The binder covers a mostly helical face of an acyl carrier protein from Bacteroidales, where hydrophobic side chains lie among acidic ones. It is a nanobody, and both chains are numbered sequentially, without an antibody numbering scheme. All structures and binding outcomes here are computed, and none has been tested by experiment.

Target sequence: MELKEFIEHFAEQFEETPVESFMAETVFKDLDEWSSLMALVIIGMVDEEFGVVLKGEDIRNSQTIEDLYKQVKNGK

Starting design: QVQLVETGGGLVQAGGSLRLSCVASGGIDDFPIVGWFRQAPGKERDFVAGILIKGGATYYQDSVKGRFTISRDNAKNTVYLQMNSLKPEDTAVYYCKALPKFGAVRRENDDVWGRGTLVTVSS

In silico complex, binder last:
């Protein structure tokens, strides 16, 4: 699983945020569209697309999209 | 079409407990996520807790973590919010929300809301 693919799936969950806003270093909790509900949406996407079950604390402890990718990569 | 109906609201003393129910009339299996929101008088509607219908993962607002528990009973097409150690600041109309889709096809306008149930916590 490539970081680029993860970023693409992550970005797809957002309705209004431009795709160019999503990079490895993006601090996702700072996005205007970010919310606590979006945390669940991301947990659900990761389980469905990558077969990894994240916990809420994994989201809370991650700052960037790459931080989260490392959690997903290591959880396989 | 799916309709959500909340029940279980009422008046309770501070420190007490209530259990809210959200029943999905068209079935719950088609919704990846069901969540609870609340709106206090003069405030915006705020997230409380949510659950993934597949797999059962949960997420809570910090102010309710440890006091509230979200759960589901797929056989009854129902999501519950068990509210313990209630405080006057928990007073609000509580709404159930269901997300019909994940990913690129999800639109917030497609999300389904219930009509709400009033919870009043007296001191």

Each trial alters the current lead, initially the starting design, and is judged against it. Residues belong to the binder unless marked as the target's.

Problem: What happens with Gly50→Ala and Ile51→Pro in CDR2 and Arg107→His in CDR3?

Solution: Predicted binding is much weaker, and the model finds no reliable placement. Gly50 and Ile51 only graze target Leu40, and Arg107 grazes target Glu15. With so little contact at stake, the cause may be structural: proline restricts the backbone, and alanine needs more room than glycine.

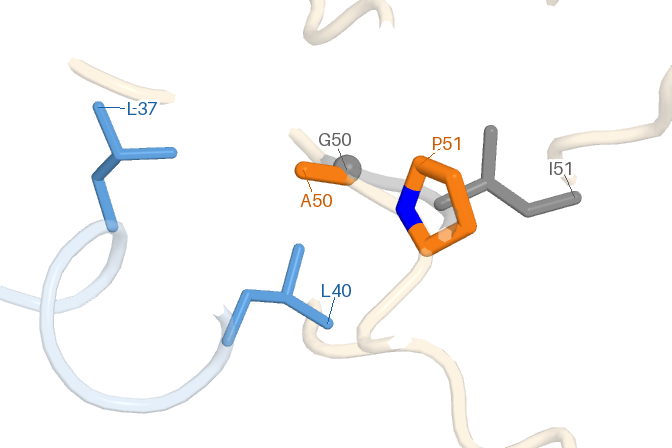
Gly50→Ala and Ile51→Pro near target Leu37 and Leu40, overlaid on the earlier pose, with old side chains gray, new ones orange and target residues blue. Dashes in these pictures mark polar contacts in a single prediction; a bond that most other predictions lack is treated as absent in the text.

Problem: How do Gly50→Lys, Tyr59→Phe and Phe102→Ile affect binding?

Solution: They bring a large predicted loss, with no dependable pose. In the lead, Tyr59 of CDR2 lies against target Ser36, Ala39, Leu40, Gly56 and Arg60, while Phe102 of CDR3 covers target Val41 and Gly44. Both anchors are altered, and a long, charged lysine may not fit beside target Leu40.

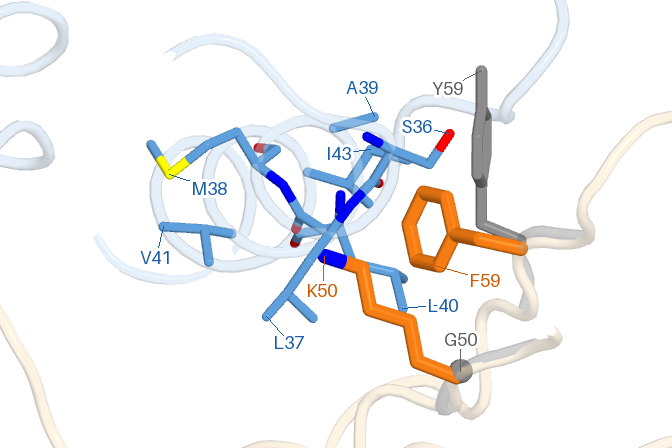
Tyr59→Phe and Gly50→Lys beside target Ser36, Ala39 and Leu40, overlaid on the earlier pose.

Problem: What follows from Leu52→Arg, Gly103→Lys and Glu108→Lys?

Solution: The variant is expected to be a weaker binder. Arg52 in CDR2 forms salt bridges with target Asp47 and Glu48 but gives up leucine's packing on target Leu40 and Ile43. In CDR3, the backbone hydrogen bonds from positions 103 and 108 to target Gln13 and Glu15 disappear, and the pose shifts. Complementary charge apparently does not make up for this.

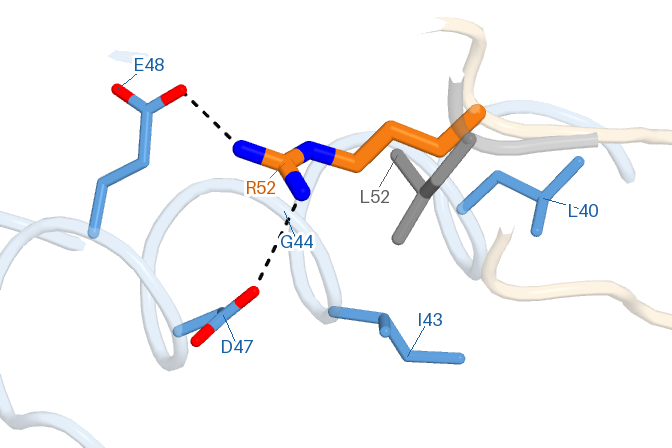
Leu52→Arg among target Leu40, Ile43, Asp47 and Glu48.

Problem: How does the design fare with Ile51→Leu, Ala57→Thr and Leu99→Phe?

Solution: Predicted affinity is lower. Leu51 remains marginal, Thr57 in CDR2 now rests on target Ile43, and Phe99 in CDR3 meets target Leu37 as leucine did. The contacts do not explain the loss.

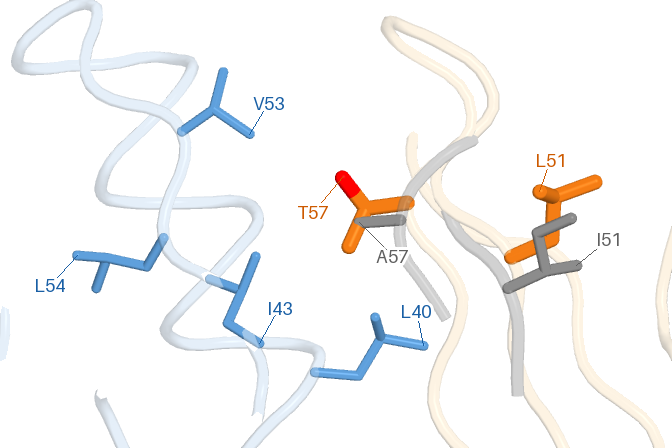
Ala57→Thr and Ile51→Leu near target Leu40 and Ile43.

Problem: What do Leu52→Met, Arg106→Met and Glu108→Tyr do?

Solution: Predicted binding is far weaker, and no trustworthy pose emerges. In the lead, Leu52 sits against target Leu40, Ile43 and Gly44, while Arg106 and Glu108 lie by target Glu15. Reshaping CDR2 and CDR3 together may unsettle the fit, but no single change can be blamed.

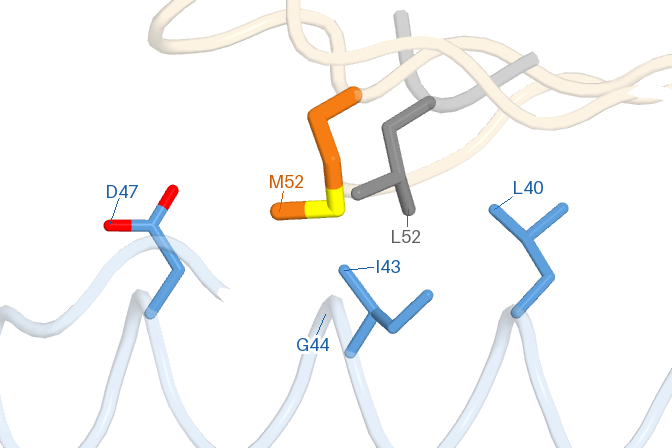
Leu52→Met by target Leu40, Ile43 and Gly44.

Problem: What comes of Lys54→Arg, Gly55→Ile and Ala57→Val, all in CDR2?

Solution: The result is a large predicted gain, and this variant becomes the current lead. Positions 54 and 55 previously had no lasting contact. Now Arg54 forms a salt bridge with target Asp47, and Ile55 packs against target Asp47 and Val53. Val57 settles onto target Ile43, which alanine only brushed, and Phe102 also reaches target Glu48. The changes plausibly work by burying more hydrophobic surface and pairing a charge at its edge, though their separate shares are unknown.

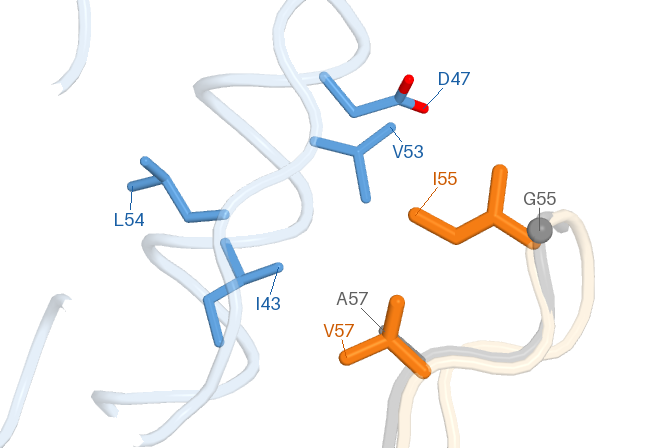
Ala57→Val and Gly55→Ile with target Ile43, Asp47 and Val53.

Problem: How do Ile33→Val, Ile55→Phe and Ala104→Gly compare with the current lead?

Solution: Predicted affinity is much lower, with no reliable pose. Ile33 in CDR1 normally packs on target Leu40 and Val41, and valine may be too short to do so. Phenylalanine could also crowd the site by target Val53, and glycine could loosen CDR3.

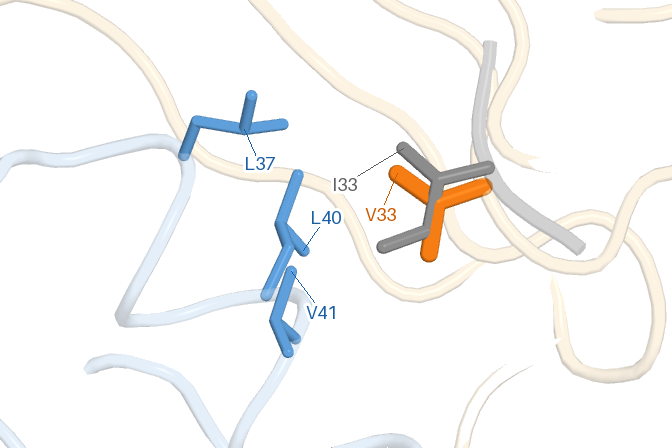
Ile33→Val facing target Leu37, Leu40 and Val41.

Problem: What is the effect of Val57→Ile, Leu99→Phe and Glu108→Asp?

Solution: This is expected to be a weaker binder. Ile57 keeps target Ile43 and adds target Val53, and Phe99 stays on target Leu37. Asp108 loses the backbone hydrogen bond to target Glu15. That bond may be worth keeping even though Glu108 brings like charges together.

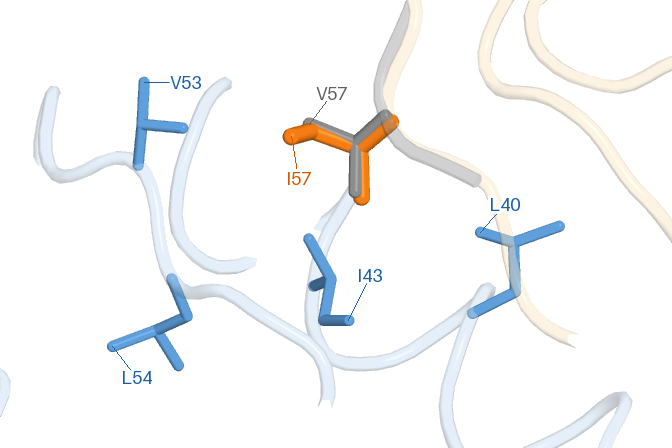
Val57→Ile beside target Ile43 and Val53.

Problem: Where do Gly50→Leu, Leu52→Val and Arg106→Ser take the design?

Solution: They give a large predicted loss, and the binder cannot be placed with confidence. Valine shortens a side chain that packs on target Leu40, Ile43 and Gly44, and serine replaces one that skims target Gln13 and Glu15. Alanine, lysine and leucine at position 50 have all accompanied an unresolved pose, suggesting little room there.

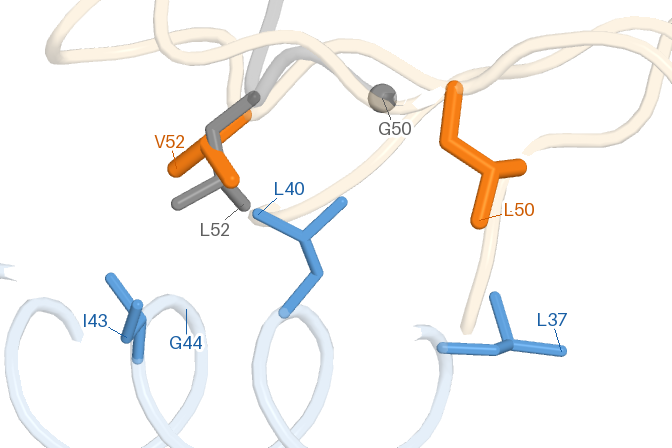
Leu52→Val and Gly50→Leu near target Leu37, Leu40 and Ile43.

Problem: What results from Pro32→Lys, Leu52→Val and Phe102→Tyr?

Solution: Predicted binding is stronger, and all three changes pass into the current lead. Lys32 in CDR1 forms a salt bridge with target Glu48, where proline had no stable contact. Tyr102 keeps phenylalanine's partners and adds target Met45. Val52 retains only target Gly44, while framework Phe47 now packs on target Leu40. The new charge pair and wider aromatic contact may outweigh the trimming. Since Val52 is tolerated here, suspicion in the previous trial shifts toward Leu50 or Ser106.

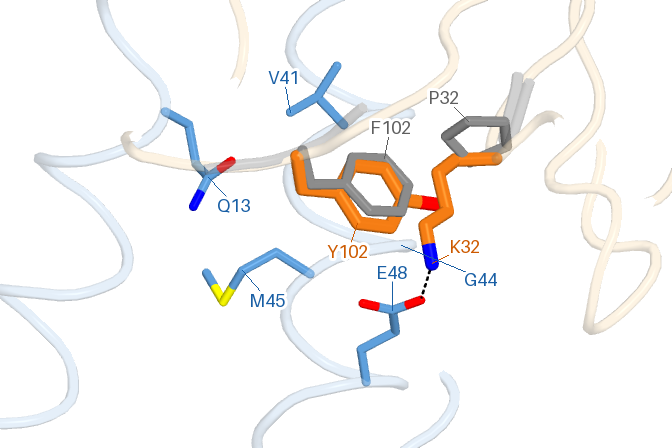
Phe102→Tyr and Pro32→Lys with target Val41, Met45 and Glu48.

Problem: What happens with Leu99→Phe, Gly103→Thr and Glu108→Pro in CDR3?

Solution: Predicted affinity is lower. Phe99 still meets target Leu37, but Thr103 and Pro108 lose the backbone hydrogen bonds to target Gln13 and Glu15. New packing by Val105 on target Leu37 and Val41 suggests that the loop rearranges, without enough benefit to compensate.

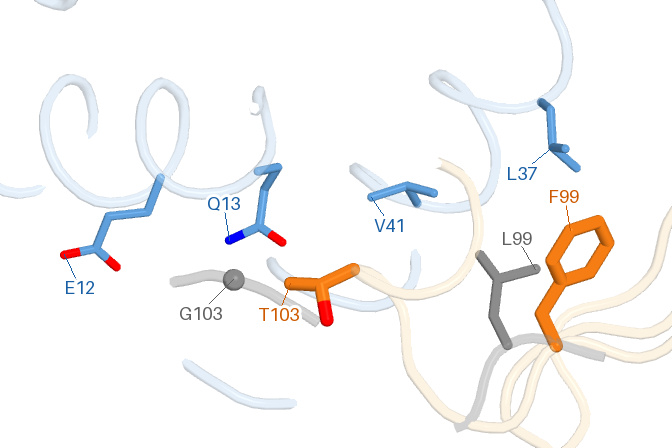
Leu99→Phe and Gly103→Thr near target Gln13 and Leu37.

Problem: How do Ile33→Glu, Tyr59→Phe and Glu108→Asp affect binding?

Solution: The variant is expected to be a much weaker binder. Glu33 loses target Val41 and puts a charge against target Leu40, a likely penalty on a hydrophobic surface. Phe59 keeps tyrosine's partners except target Leu40, and Asp108 again lets go of target Glu15. Leu99 also leaves target Leu37, and Tyr102 leaves target Val41 and Gly44.

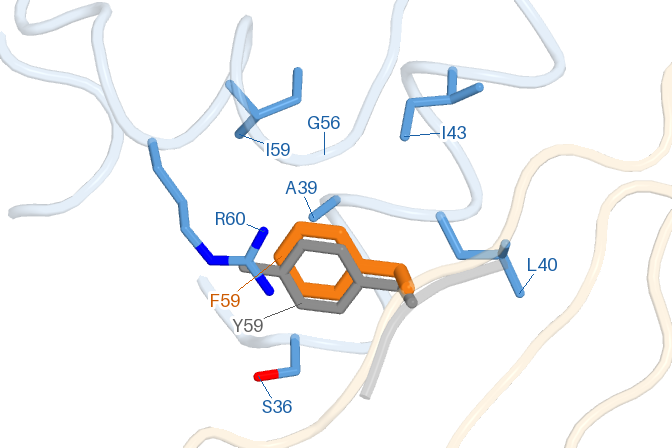
Tyr59→Phe among target Ser36, Ala39, Leu40, Gly56 and Arg60.

Problem: What do Gly103→Thr, Arg107→Ser and Asn109→Glu do?

Solution: Predicted binding is essentially unchanged, and the current lead stays. Thr103 loses the bond to target Gln13, Ser107 gains a hydrogen bond to target Glu15, and position 109 remains out of contact. Tyr102 again lifts from target Val41 and Gly44. These effects may cancel or be small. Thr103 is tolerable here, which points toward Phe99 or Pro108 in its earlier combination.

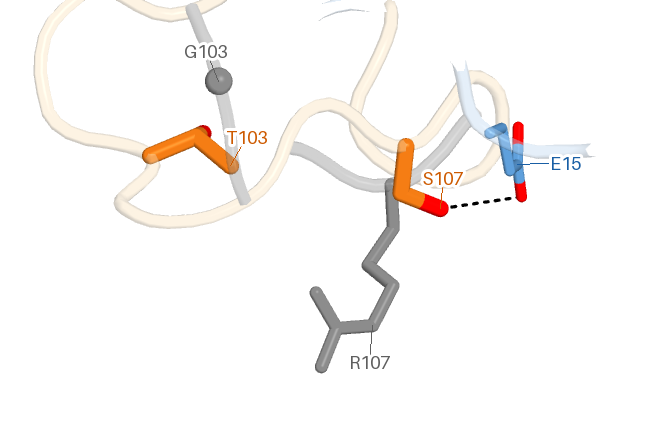
Gly103→Thr and Arg107→Ser with target Glu15, the old binder overlaid on the new pose.

Problem: What follows from Val57→Asp, Gly103→Ser and Arg106→Lys?

Solution: A large predicted loss follows. Asp57 forms a salt bridge with target Lys55 but still lies on target Ile43, where shielding a carboxylate from water is probably costly. Ser103 keeps the bond to target Gln13 and adds one to the backbone of target Glu12. However, Lys106 makes no lasting contact, and Glu108 loses its bond to target Glu15.

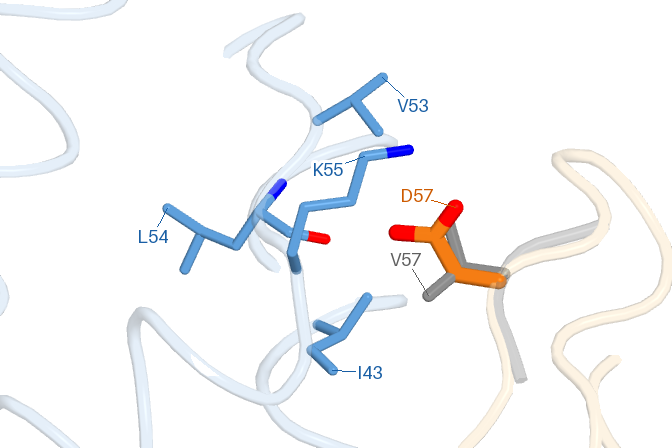
Val57→Asp near target Ile43 and Lys55.

Problem: How does the design fare with Ile33→Trp, Ile55→Asn and Ala104→Asn?

Solution: Predicted affinity is far lower. Trp33 keeps target Leu40 but trades target Val41 for Leu37. Leu99 loses that same target leucine and Tyr102 loses target Val41 and Gly44, as though the bulky ring displaces its neighbors. Asn55 keeps isoleucine's partners and adds a hydrogen bond to target Asp47, while Asn104 stays peripheral.

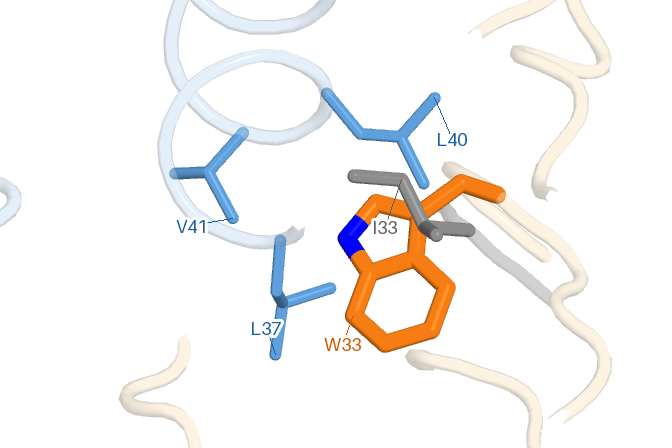
Ile33→Trp against target Leu37, Leu40 and Val41.

Problem: What is the effect of Arg54→Ser, Leu99→Ile and Arg106→His?

Solution: Predicted binding is weaker. Ser54 cannot sustain the salt bridge with target Asp47, and the bridge from Lys32 to target Glu48 also disappears. Ile99 stays on target Leu37, and His106 makes only glancing contacts. Losing the charge pairs along this acidic edge is a plausible cause.

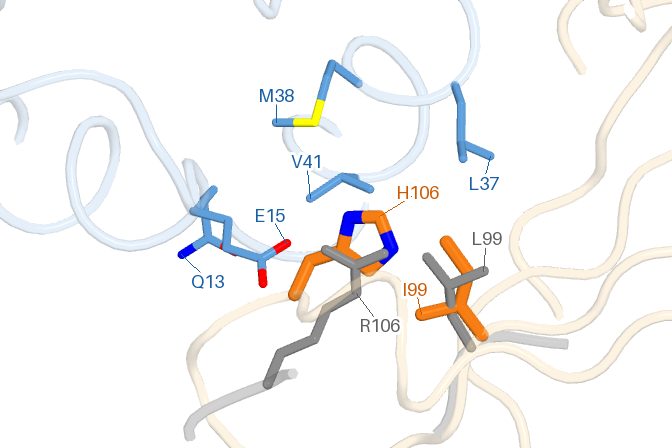
Arg106→His and Leu99→Ile near target Gln13, Glu15 and Leu37.

Problem: What comes of Val52→Ile, Arg54→Ile and Arg107→Lys?

Solution: This variant is expected to be a weaker binder. Ile52 packs on target Leu40 and Ile43 instead of Gly44, and Lys107 skims target Glu15 as arginine did. Ile54 loses the salt bridge to target Asp47, and neighboring Ile55 slips off target Val53. Arg54 may therefore help position the loop as well as pair a charge.

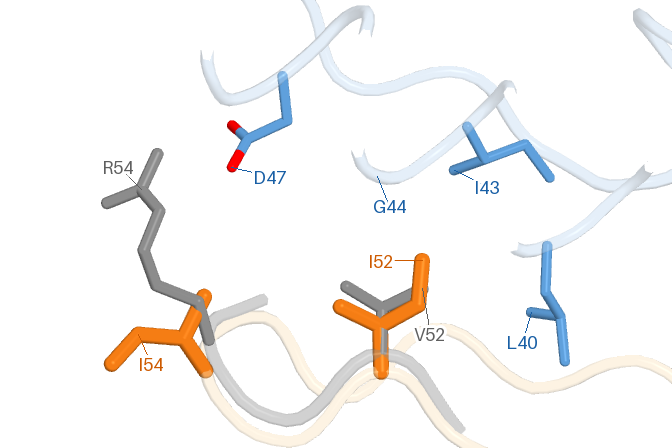
Val52→Ile and Arg54→Ile by target Leu40, Ile43 and Asp47.

Problem: Where do Leu99→Phe, Gly103→Pro and Arg107→Asn take the design?

Solution: They produce a predicted loss. Pro103, which lacks a backbone NH, rests on target Gln13 without the hydrogen bond. Asn107 loses touch with the target, and Glu108 releases target Glu15. Phe99 keeps target Leu37, yet every trial containing it has lowered predicted affinity, so the ring may be too bulky.

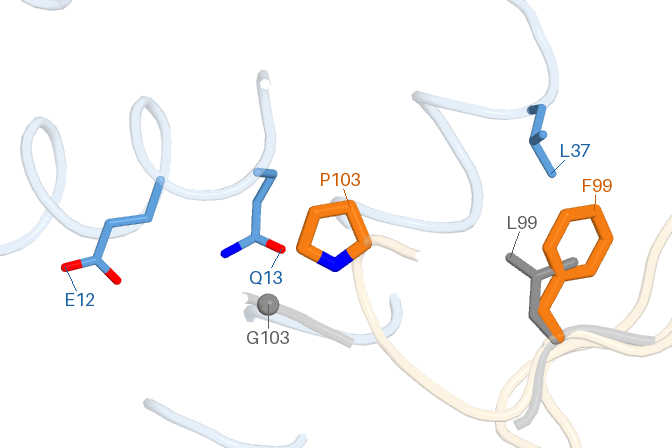
Gly103→Pro and Leu99→Phe near target Gln13 and Leu37, the old binder overlaid on the new pose.

Problem: What results from Ile33→Leu, Val52→Arg and Arg107→Lys?

Solution: Predicted binding is much weaker, with no dependable pose. Leucine alters the branching that Ile33 presents to target Leu40 and Val41, and arginine puts a long, charged chain where Val52 meets target Gly44. Either could spoil the fit, while position 107 has only a faint contact to lose.

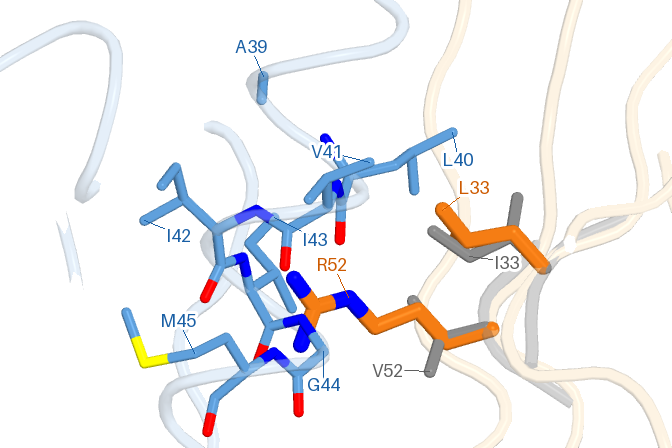
Ile33→Leu and Val52→Arg by target Leu40, Val41 and Gly44, overlaid on the earlier pose.

The best design overall carries Pro32→Lys, Leu52→Val, Lys54→Arg, Gly55→Ile, Ala57→Val and Phe102→Tyr. It is expected to be a much stronger binder than the start, and its interface is modeled with confidence.

Final design: QVQLVETGGGLVQAGGSLRLSCVASGGIDDFKIVGWFRQAPGKERDFVAGIVIRIGVTYYQDSVKGRFTISRDNAKNTVYLQMNSLKPEDTAVYYCKALPKYGAVRRENDDVWGRGTLVTVSS

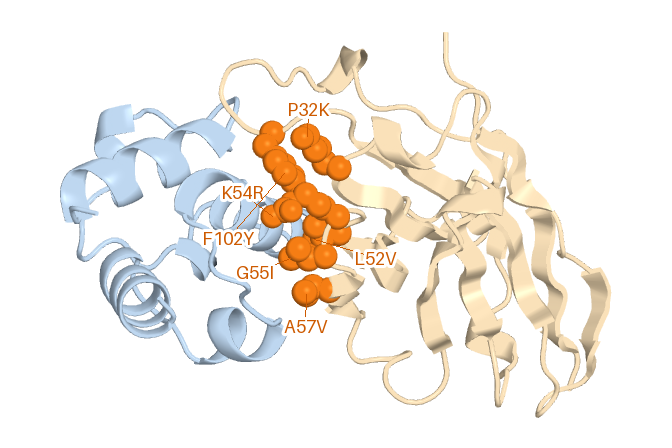
The whole final complex, with the target pale blue, the binder pale orange and the side chains that differ from the start as orange spheres.

Because the changes came in groups, each positional preference is an inference. The predictions favor closely fitting hydrophobic side chains across the center of this face: Ile33 on target Leu40 and Val41, Leu99 on target Leu37, Val52 on target Gly44, Val57 on target Ile43 and Ile55 on target Val53. Aromatic rings flank them, with Phe47 and Tyr59 by target Ser36 and Leu40, and Tyr102 across target Val41, Gly44, Met45 and Glu48. At the acidic rim they favor long, positive side chains, Arg54 for target Asp47 and Lys32 for target Glu48, along with a CDR3 that keeps the backbone bond from Glu108 to target Glu15.

They disfavor replacing Gly50 or Ile33, enlarging Leu99, removing the charge at position 54, and placing charges at positions 33, 52 or 57. A new salt bridge appears most useful when it leaves the central packing intact.